# Reading an Antibody Interface on LYR Motif-Containing Protein 2

A tryptophan on a helix is the landmark of this site. It belongs to LYR motif-containing protein 2 from Pyroglyphidae, the target, and it offers a broad aromatic face with several glutamates close by. A binder here has to satisfy both greasy surface and negative charge. The binder is an antibody Fv, with a heavy chain (HC) and a light chain (LC).

Every structure described here is a computer model, and every verdict on binding is a prediction drawn from such models, not a measurement.

Target sequence: MSRRRLQDNTLSLFHFIRRQRTLSLYRQFFRLIQKIDNKQQRMEIRNWIREEFYNMKHITDKELIDMNLTRGNNALKELENFLRQSHAFKD

Starting binder, HC then LC: VH: EVQLQQSGAELVKPGASVKLSCTASGFTFTFSSMHWVKQRPEQGLEWIGRIRLITGSTKYDPKFQGKATITADTSSNSAYLQLSSLTSEDTAVYYCSRYTTFSGGDYWGQGTLVTVSA VL: DIQMTQSPSSLSASLGGKVTITCKASQDIDEFLAWYQHKPGKGPRLLIHYAKNLQPGIPSRFSGSGSGRDYSFSISNLEPEDIATYYCLQSDNGWTFGGGTKLEIK

Folding the sequences together gives this model.
Amino acid sequence: MSRRRLQDNTLSLFHFIRRQRTLSLYRQFFRLIQKIDNKQQRMEIRNWIREEFYNMKHITDKELIDMNLTRGNNALKELENFLRQSHAFKD
Amino acid sequence: EVQLQQSGAELVKPGASVKLSCTASGFTFTFSSMHWVKQRPEQGLEWIGRIRLITGSTKYDPKFQGKATITADTSSNSAYLQLSSLTSEDTAVYYCSRYTTFSGGDYWGQGTLVTVSA
Amino acid sequence: DIQMTQSPSSLSASLGGKVTITCKASQDIDEFLAWYQHKPGKGPRLLIHYAKNLQPGIPSRFSGSGSGRDYSFSISNLEPEDIATYYCLQSDNGWTFGGGTKLEIK
């Protein structure tokens, strides 16, 4: 197997693993927004999240993918903290 | 509280380029976007495009493809609008707007006047 | 791309009266519609988001309604400070402003 073919297989595995992590992050956001009591806030955040993850699936640069996954996890924590402090969750 | 401060008025020649800035101060929620809006004299509001601060991804109105370039620097809480190949049609007030669904709506800058004159 | 048709382009009304402005989208925008007030020398001011949700600090004489492609905005009990240009904005896919409605008090 040539050096180029081995690198291609590694990039394919990289993208597969990152796709699974992206889907897991999307599901975590979705579960979080379902806890929001106000319907209008829930729908607006859902639309934002859907569009953002659609844009992420078109990114192929490895460093940008990893950066976006890190930023996404931090944004999930920030959103949850904000919702808790604002009492937006269902009882 | 978020406040948006835009760069000062610009007087530029046709064919040149200009780069406008918009800096947020106060609390920033990275899960937000920065939008740019144009208003020519006695005309309506036109959306130029936006940048998602999390990923740097952009979206433009087709009328501004090739004319406008939106960038951001999250470390300085700033977004930029670059306009190229300026013509008299680019004479307008340019607004930046930061939108987030949980801060009670949106925030707008004061506007930057760009005048393209020979 | 989503087009927004706003009517009328201008209005003249009496103090204490009521006006209604409409916006029609070229496709269903799922209530992702906002109403803005714009006065010269200032940035636009959000009045209503998600079709009918009044922003904090905005008087209840402002109201919005609609769904699908058809939306309306009303101001009752008109006051002198309501002289402005009003815009709808769709935010379902990118942003599109309506053409605007200039309101004058006669």

Numbering runs sequentially along each chain as shown. The landmark is target Trp48. In the starting model, HC Phe31 and Ser33 lie against it, while HC Arg50 and Arg52 form salt bridges with target Glu51, and Arg52 also reaches Glu52. HC Phe102 sits among target Ile45, Leu79 and Phe82. LC Phe32 and Tyr50 cover the edge near target Gln40 and Glu44. Each trial below is compared with the incumbent, the best design so far.

## Trial 1: HC p.Thr101Pro and LC p.Asp30Arg

HC Thr101, in CDR-H3, rests on target Glu44. LC Asp30, in CDR-L1, only grazes target Met43.

HC p.Thr101Pro with LC p.Asp30Arg in the binder: predicted to be a far better binder than the incumbent. Both substitutions carry forward.

Pro101 keeps Glu44 and adds target Ile45 and Trp48, while LC Arg30 makes only slight contact with Gln40 and Met43. Proline's nonpolar ring probably suits this partly greasy spot, but the pair is not separated. The gain comes despite the loss of HC Arg50's salt bridge with Glu51.

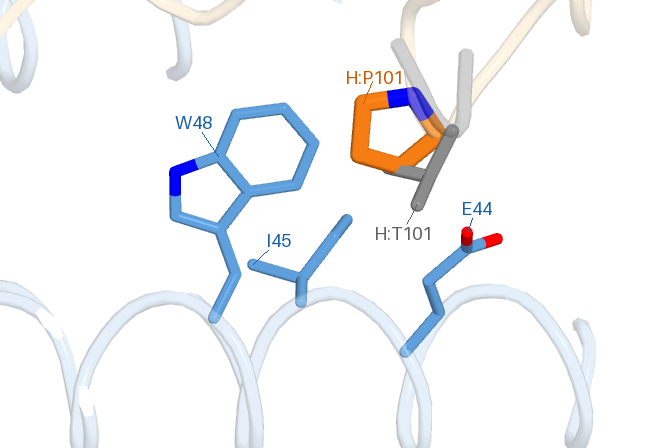
Close-up of HC p.Thr101Pro near target Glu44, Ile45 and Trp48, with the old side chain in gray, the new one in orange and the target's residues in blue. These views use one predicted model apiece and draw its polar contacts as dashes; the discussion ignores those that don't recur across predictions.

## Trial 2: HC p.Phe29Tyr, p.Thr30Asn and p.Phe102Leu, with LC p.Asn53Ser

HC Phe29 and Thr30, in CDR-H1, both contact target Glu78, Thr30 through hydrogen bonds as well. HC Phe102 touches target Ile45, Leu79 and Phe82. LC Asn53 brushes target Asn38.

Seemingly, this variant's predicted affinity for the target is higher than the incumbent's. All four substitutions carry forward.

Tyr29 stays on Glu78, and Asn30 keeps its hydrogen bonds there while adding target Ala75. Leu102 touches Phe82 and gains a backbone hydrogen bond to Gln41. LC Ser53 has no lasting contact. The contacts don't reveal which change matters.

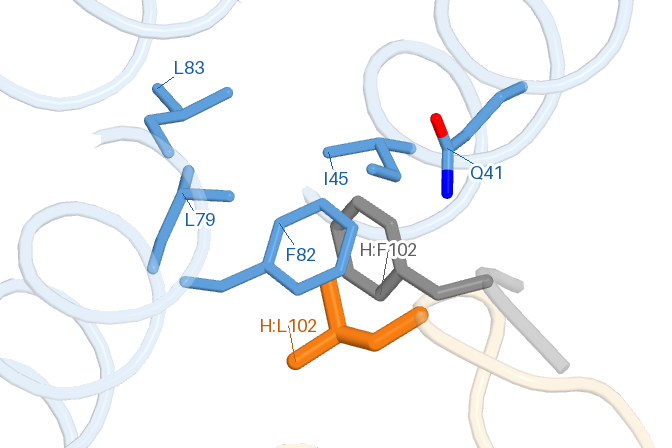
Close-up of HC p.Phe102Leu beside target Gln41, Ile45, Leu79, Phe82 and Leu83.

## Trial 3: HC p.Ile54Trp

HC Ile54, in CDR-H2, touches only target Arg71, which its backbone also hydrogen-bonds.

If the binder undergoes HC p.Ile54Trp, its complex with the target is predicted to form more readily. The substitution carries forward.

Trp54 now reaches target Phe29, Glu52, Phe53, Met56, Arg71, Gly72 and Ala75. Its side chain hydrogen-bonds the backbone of Asn68, and its own backbone keeps the bond to Arg71. Because this substitution stands alone, the gain can be assigned to it, probably through the large aromatic surface it adds.

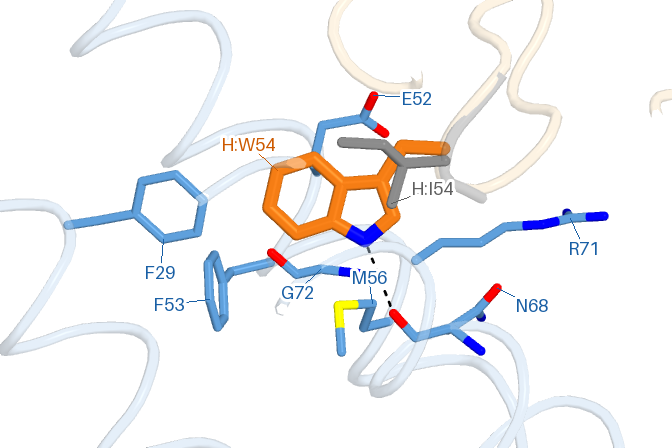
Close-up of HC p.Ile54Trp among target Phe29, Glu52, Phe53, Met56, Asn68, Arg71 and Gly72.

## Trial 4: HC p.Arg50Asn, p.Trp54Met and p.Tyr99Lys, with LC p.Ser53Gly

HC Arg50 now only grazes target Glu51. HC Trp54 holds the wide set of contacts just described. HC Tyr99 hydrogen-bonds target Glu44 and lies against Trp48. LC Ser53 makes slight contact with Asn38.

My guess, going by the predictions, is that this combination weakens binding severely. The incumbent stays.

Met54 keeps only Glu52 and Gly72. Lys99, despite a charge opposite to Glu44's, loses that residue and just skims Trp48. Asn50 and LC Gly53 hold nothing steadily. Lost aromatic contact is a likely cause, though four changes came together.

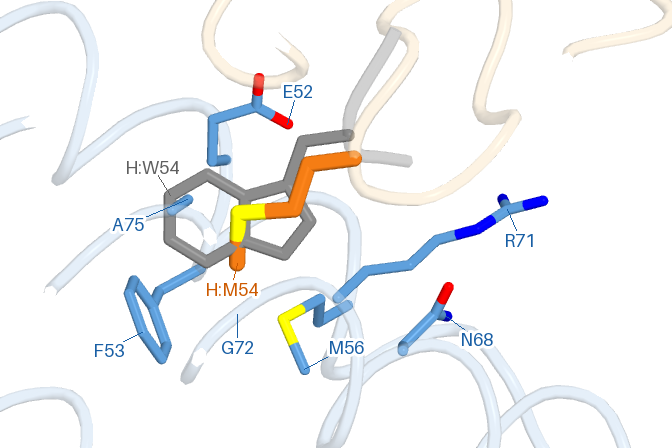
Close-up of HC p.Trp54Met near target Glu52, Phe53, Met56, Asn68, Arg71, Gly72 and Ala75.

## Trial 5: HC p.Trp54Ser

Here HC Trp54 is replaced alone, putting its whole set of contacts, from target Phe29 to Ala75, at stake.

HC p.Trp54Ser in the binder: predicted to be a far poorer binder than the incumbent, which stays.

Ser54 makes one hydrogen bond, to target Glu52. Neighboring HC Tyr29, Asn30 and Phe31 each lose a contact too. A small polar side chain probably cannot replace the surface the indole covered.

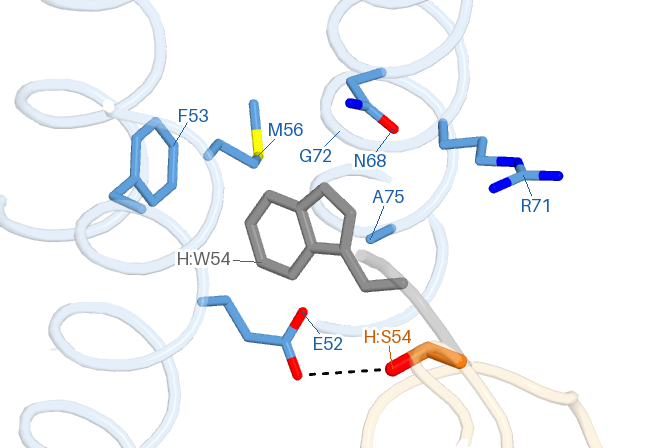
Close-up of HC p.Trp54Ser near target Glu52, Phe53, Met56, Asn68, Arg71, Gly72 and Ala75.

## Trial 6: HC p.Tyr29Val, p.Phe31Arg, p.Leu53His and p.Ser57Trp

HC Tyr29 contacts target Glu78. HC Phe31 sits among target Phe29, Ile45, Trp48, Ile49 and Ala75, with a backbone hydrogen bond to Glu78. HC Leu53 grazes Arg71, and HC Ser57 hydrogen-bonds Asn55.

Seemingly, this variant's predicted affinity for the target is much lower than the incumbent's. The incumbent stays.

The model does not place this variant dependably, so there are no new contacts to read. Putting charged arginine where Phe31 met mostly nonpolar residues is a plausible burden, but the other three changes may share the blame.

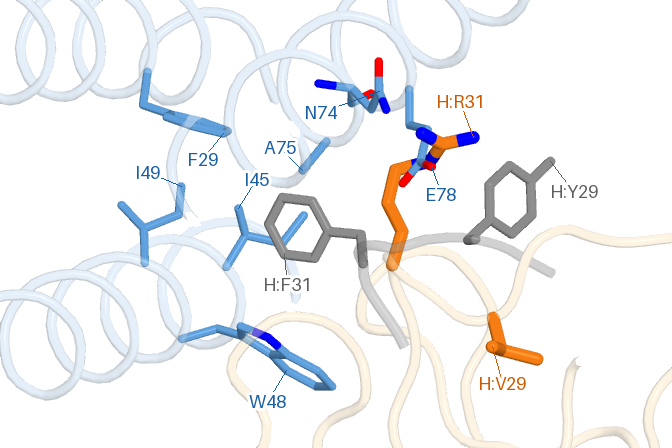
Close-up of HC p.Phe31Arg and p.Tyr29Val, laid onto the earlier design's pose, near target Phe29, Ile45, Trp48, Ile49, Asn74, Ala75 and Glu78.

## Trial 7: HC p.Phe31Ile, p.Trp54Ile and p.Leu102Phe, with LC p.Glu31Asp

HC Phe31 and Trp54 hold the contacts already described. HC Leu102 touches target Glu78 and Leu79, with a backbone hydrogen bond to Gln41. LC Glu31 lies on Gln40.

If the binder undergoes these four substitutions, its complex with the target is predicted to form far less readily. The incumbent stays.

Again the modeled position is too uncertain to give contacts. Losing the Trp54 aromatic surface probably contributes, since Trial 3 favors tryptophan over isoleucine there. The share of the other changes is unknown.

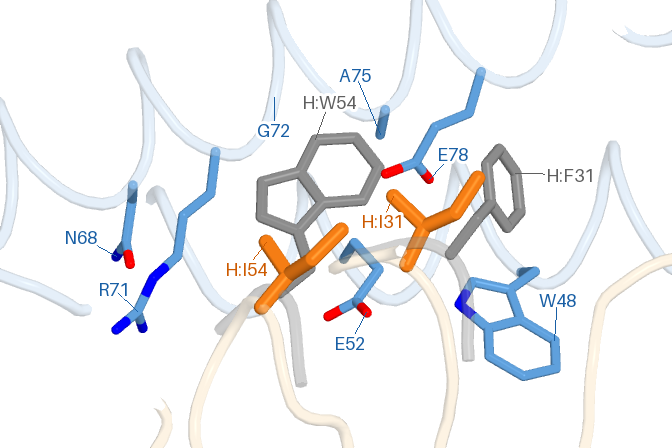
Close-up of HC p.Trp54Ile and p.Phe31Ile, laid onto the earlier design's pose, near target Trp48, Glu52, Asn68, Arg71, Gly72, Ala75 and Glu78.

## Trial 8: HC p.Ser32Val, p.Thr55Tyr, p.Pro101Asn and p.Leu102His

HC Ser32 skims target Trp48. HC Thr55 hydrogen-bonds Glu52 and touches Asn55 and Met56. HC Pro101 contacts Glu44, Ile45 and Trp48, and Leu102 contacts Glu78 and Leu79; both also hydrogen-bond Gln41 through their backbones.

My guess, based on the models, is that this set weakens binding severely. The incumbent stays.

Asn101 retains its predecessor's contacts, and Val32 changes little. Tyr55 loses the hydrogen bond to Glu52. His102 trades its earlier contacts for Phe82 alone, and its polarity may suit this greasy area less than leucine does.

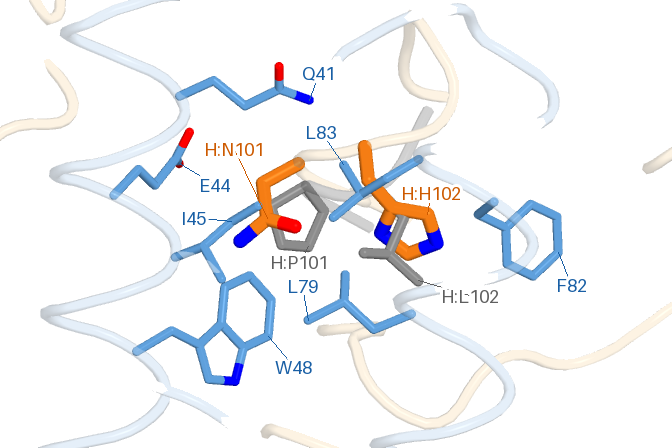
Close-up of HC p.Leu102His and p.Pro101Asn near target Gln41, Glu44, Ile45, Trp48, Leu79, Phe82 and Leu83.

## Trial 9: HC p.Ser33Trp and LC p.Tyr50Asn

HC Ser33 lies against target Trp48. LC Tyr50, in CDR-L2, touches target Asn38, Gln40 and Gln41 and hydrogen-bonds Glu44.

HC p.Ser33Trp with LC p.Tyr50Asn in the binder: predicted to be a far poorer binder than the incumbent, which stays.

No trustworthy placement emerges, so the contacts cannot explain the result. Trp33 is much bulkier than serine and may not fit, while LC Asn50 gives up an aromatic ring. Either could matter.

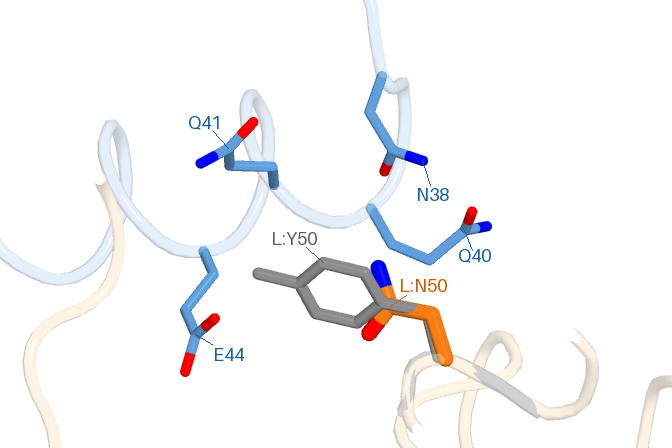
Close-up of LC p.Tyr50Asn, laid onto the earlier design's pose, near target Asn38, Gln40, Gln41 and Glu44.

## Trial 10: HC p.Pro101Arg and LC p.Tyr50Asn

HC Pro101 contacts target Glu44, Ile45 and Trp48, and LC Tyr50 again covers the Gln40 edge.

Seemingly, this double variant's predicted affinity for the target is much lower than the incumbent's. The incumbent stays.

Arg101 forms a salt bridge with Glu44 and keeps Trp48, but loses Ile45 and the backbone bond to Gln41. LC Asn50 has no steady contact, and HC Tyr99 lets go of Glu44. One new charge pair probably does not repay these losses.

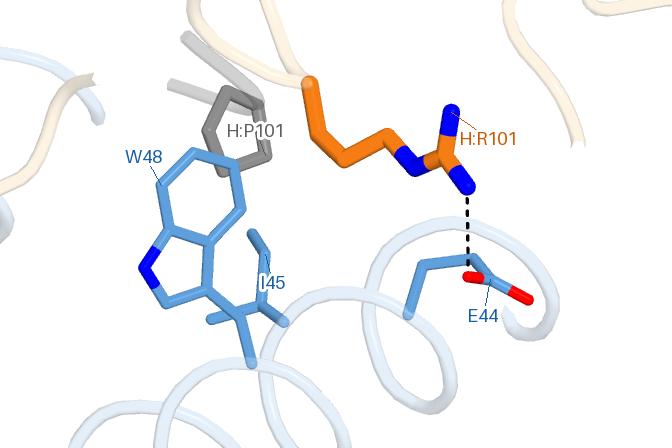
Close-up of HC p.Pro101Arg near target Glu44, Ile45 and Trp48.

## Trial 11: HC p.Asn30Thr and p.Leu102Phe

HC Asn30 touches target Arg71 and Ala75 and hydrogen-bonds Glu78. HC Leu102 sits on Glu78 and Leu79. Both substitutions restore starting residues.

If the binder undergoes this pair, its complex with the target is predicted to form about as readily. The incumbent stays.

Thr30 keeps Arg71 and the backbone bond to Glu78. Phe102 keeps Leu102's contacts and adds Ile45 and Phe82. The larger nonpolar side chain may offset what Thr30 gives up.

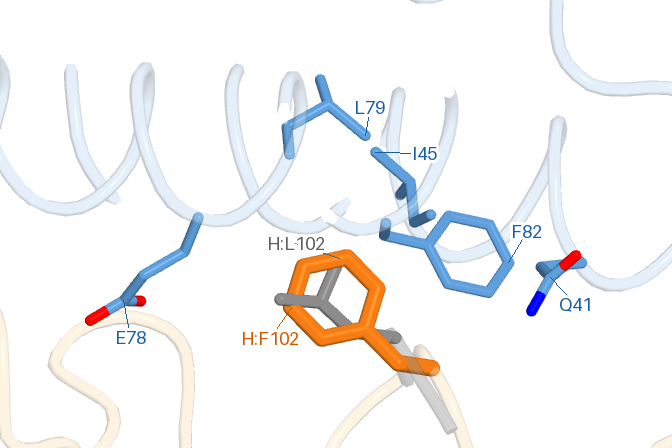
Close-up of HC p.Leu102Phe near target Gln41, Ile45, Glu78, Leu79 and Phe82.

## Trial 12: HC p.Asn30Thr and p.Phe31Ile

HC Asn30 spans target Arg71, Ala75 and Glu78, and HC Phe31 fills its mostly nonpolar surroundings by Trp48.

My guess, from the predictions, is that this pair leaves binding about unchanged. The incumbent stays.

Thr30 preserves all of Asn30's contacts. Ile31 gives up Phe29, Ile45 and Ile49 but keeps Trp48, Ala75 and the backbone bond to Glu78. Being nonpolar, isoleucine is probably an adequate stand-in.

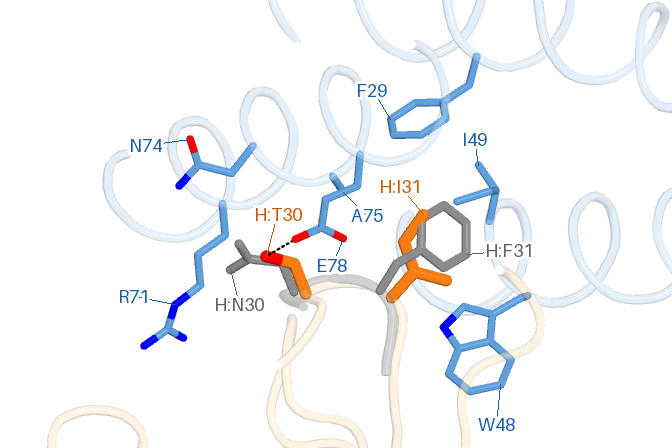
Close-up of HC p.Phe31Ile and p.Asn30Thr near target Phe29, Trp48, Ile49, Arg71, Asn74, Ala75 and Glu78.

## Trial 13: HC p.Asn30Ser, p.Thr55Gly and p.Ser57Thr, with LC p.Phe32Ser

HC Asn30 bonds target Glu78, Thr55 bonds Glu52 and Ser57 bonds Asn55. LC Phe32 touches Gln40, Met43 and Glu44.

These four substitutions in the binder: predicted to be on par with the incumbent, which stays.

Ser30 keeps a backbone bond to Glu78, Gly55 makes backbone bonds to Glu52 and Asn55, and Thr57 still touches Asn55. LC Ser32 loses all steady contact. The heavy chain's preserved contacts may explain the tolerance, though offsetting effects cannot be excluded.

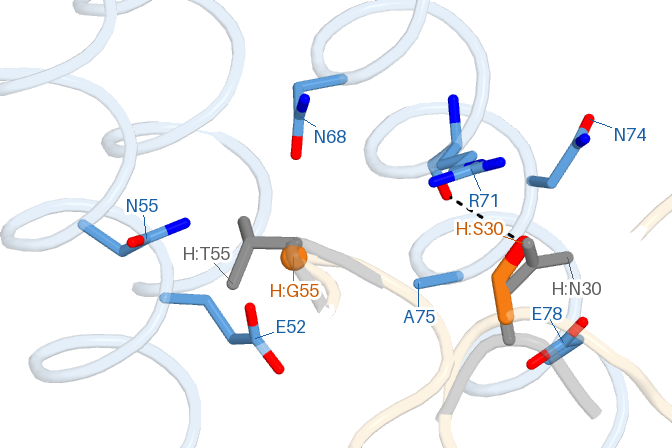
Close-up of HC p.Asn30Ser and p.Thr55Gly near target Glu52, Asn55, Asn68, Arg71, Asn74, Ala75 and Glu78.

## Trial 14: HC p.Trp54Tyr and LC p.Tyr50Phe

HC Trp54 holds its broad patch, and LC Tyr50 its hydrogen bond to target Glu44.

Seemingly, this variant's predicted affinity for the target is much lower than the incumbent's. The incumbent stays.

Tyr54 keeps Glu52, Met56 and the bond to Asn68's backbone, but loses Phe29, Phe53, Arg71, Gly72 and Ala75. LC Phe50 loses Gln40 and the Glu44 bond, having no hydroxyl. Both losses probably count, in unknown proportion.

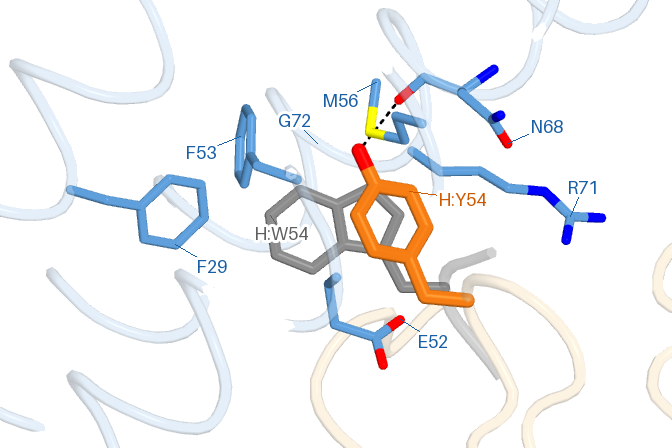
Close-up of HC p.Trp54Tyr near target Phe29, Glu52, Phe53, Met56, Asn68, Arg71 and Gly72.

## Trial 15: HC p.Phe27Arg, p.Ser33Glu, p.Arg50His and p.Arg52His

HC Phe27 grazes target Glu78, Ser33 lies on Trp48 and Arg50 grazes Glu51. HC Arg52 touches Trp48 and Glu52 and forms a salt bridge with Glu51.

If the binder undergoes these substitutions, its complex with the target is predicted to form far less readily. The incumbent stays.

The binder settles in a different pose: Arg27 pairs with Glu51, Glu33 meets Phe82, His50 grazes Gln85, and His52 touches Phe82, Gln85 and Ser86. Adding a negative charge at 33 while removing arginines probably suits this glutamate-rich site badly.

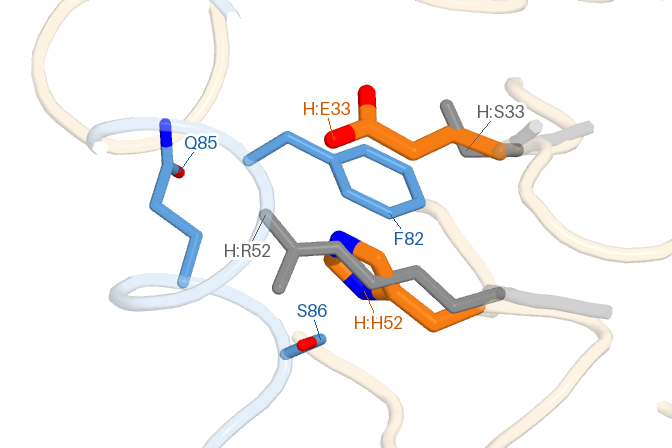
Close-up of HC p.Arg52His and p.Ser33Glu, with the old binder laid onto the new pose, near target Phe82, Gln85 and Ser86.

## Trial 16: HC p.Ser33Phe, p.Tyr99His and p.Leu102Asp, with LC p.Arg30His

HC Ser33 lies on target Trp48, Tyr99 on Glu44 and Trp48, and Leu102 on Glu78 and Leu79. LC Arg30 touches Met43.

My guess, from the models, is that this set weakens binding severely. The incumbent stays.

The pose shifts. Phe33 still meets Trp48, and His99 still bonds Glu44, but Asp102 touches only Phe82 and LC His30 nothing steadily. A negative charge at 102 is a likely handicap in greasy surroundings, though not an isolated one.

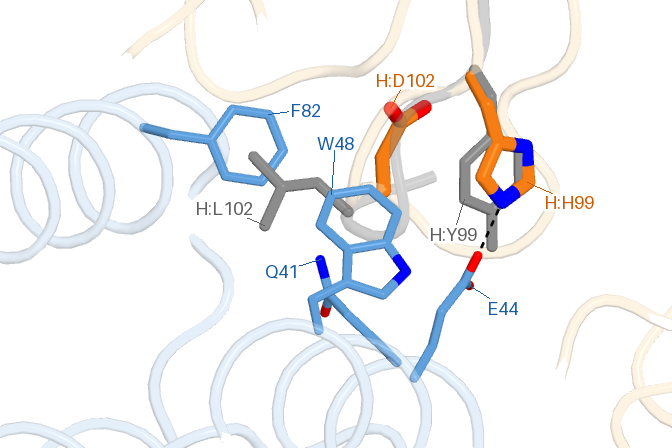
Close-up of HC p.Leu102Asp and p.Tyr99His, with the old binder laid onto the new pose, near target Gln41, Glu44, Trp48 and Phe82.

## Trial 17: HC p.Asn30Val, p.Ser33Leu, p.Leu53Tyr and p.Trp54Phe

HC Asn30 bonds target Glu78, Ser33 lies on Trp48, Leu53 grazes Arg71 and Trp54 covers its broad patch.

This set in the binder: predicted to be a far poorer binder than the incumbent, which stays.

Val30 and Leu33 largely keep their places, and Tyr53 finds no steady partner. Phe54 touches only Arg71, so an aromatic ring smaller than tryptophan's probably covers too little here.

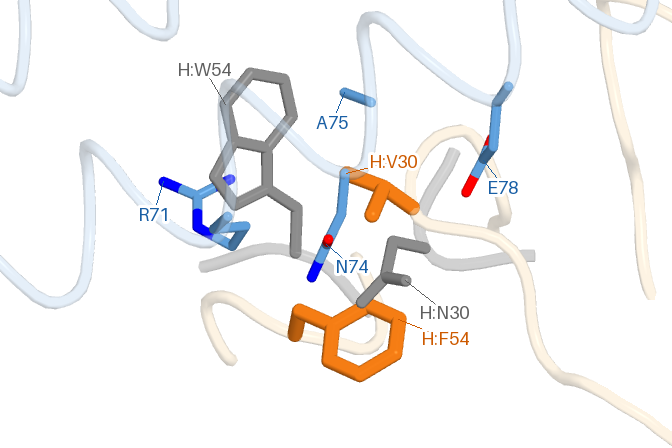
Close-up of HC p.Trp54Phe and p.Asn30Val, with the old binder laid onto the new pose, near target Arg71, Asn74, Ala75 and Glu78.

## The final design and what this target wants

The overall best is the design that emerges from Trial 3, predicted to bind far better than the start. It carries HC p.Phe29Tyr, p.Thr30Asn, p.Ile54Trp, p.Thr101Pro and p.Phe102Leu, with LC p.Asp30Arg and p.Asn53Ser.

Final binder, HC then LC: VH: EVQLQQSGAELVKPGASVKLSCTASGFTYNFSSMHWVKQRPEQGLEWIGRIRLWTGSTKYDPKFQGKATITADTSSNSAYLQLSSLTSEDTAVYYCSRYTPLSGGDYWGQGTLVTVSA VL: DIQMTQSPSSLSASLGGKVTITCKASQDIREFLAWYQHKPGKGPRLLIHYAKSLQPGIPSRFSGSGSGRDYSFSISNLEPEDIATYYCLQSDNGWTFGGGTKLEIK

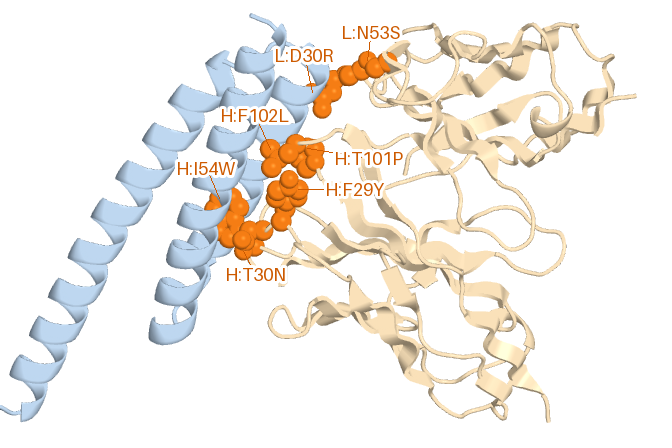
The whole final complex, with the target in pale blue, the binder in pale orange and the side chains that differ from the start as orange spheres.

The predictions favor tryptophan at HC 54 most clearly. It beats isoleucine and serine in single changes, and methionine, tyrosine and phenylalanine appear there only in combinations that fare far worse. Around target Trp48, they favor a nonpolar side chain at HC 31, where isoleucine seems tolerable and arginine is suspect. Serine is the safe choice at HC 33, as every larger replacement comes in a losing set.

In CDR-H3, proline at 101 arrives with a large predicted gain, shared with LC Arg30. Position 102 accepts leucine or phenylalanine, while histidine and aspartate look risky. Keeping HC Tyr99 and LC Tyr50, which both reach target Glu44, is prudent, as is keeping HC Arg52 for its salt bridge with Glu51. None of these three is tested alone.

HC 30 is more forgiving: asparagine, threonine and serine all appear in designs predicted to be on par. HC Gly55 and LC Ser32 are tolerated together in one such design. What the predictions advise against is shrinking the side chain at HC 54, placing negative charge near the target's glutamates, or expecting one new salt bridge to repay lost nonpolar contact.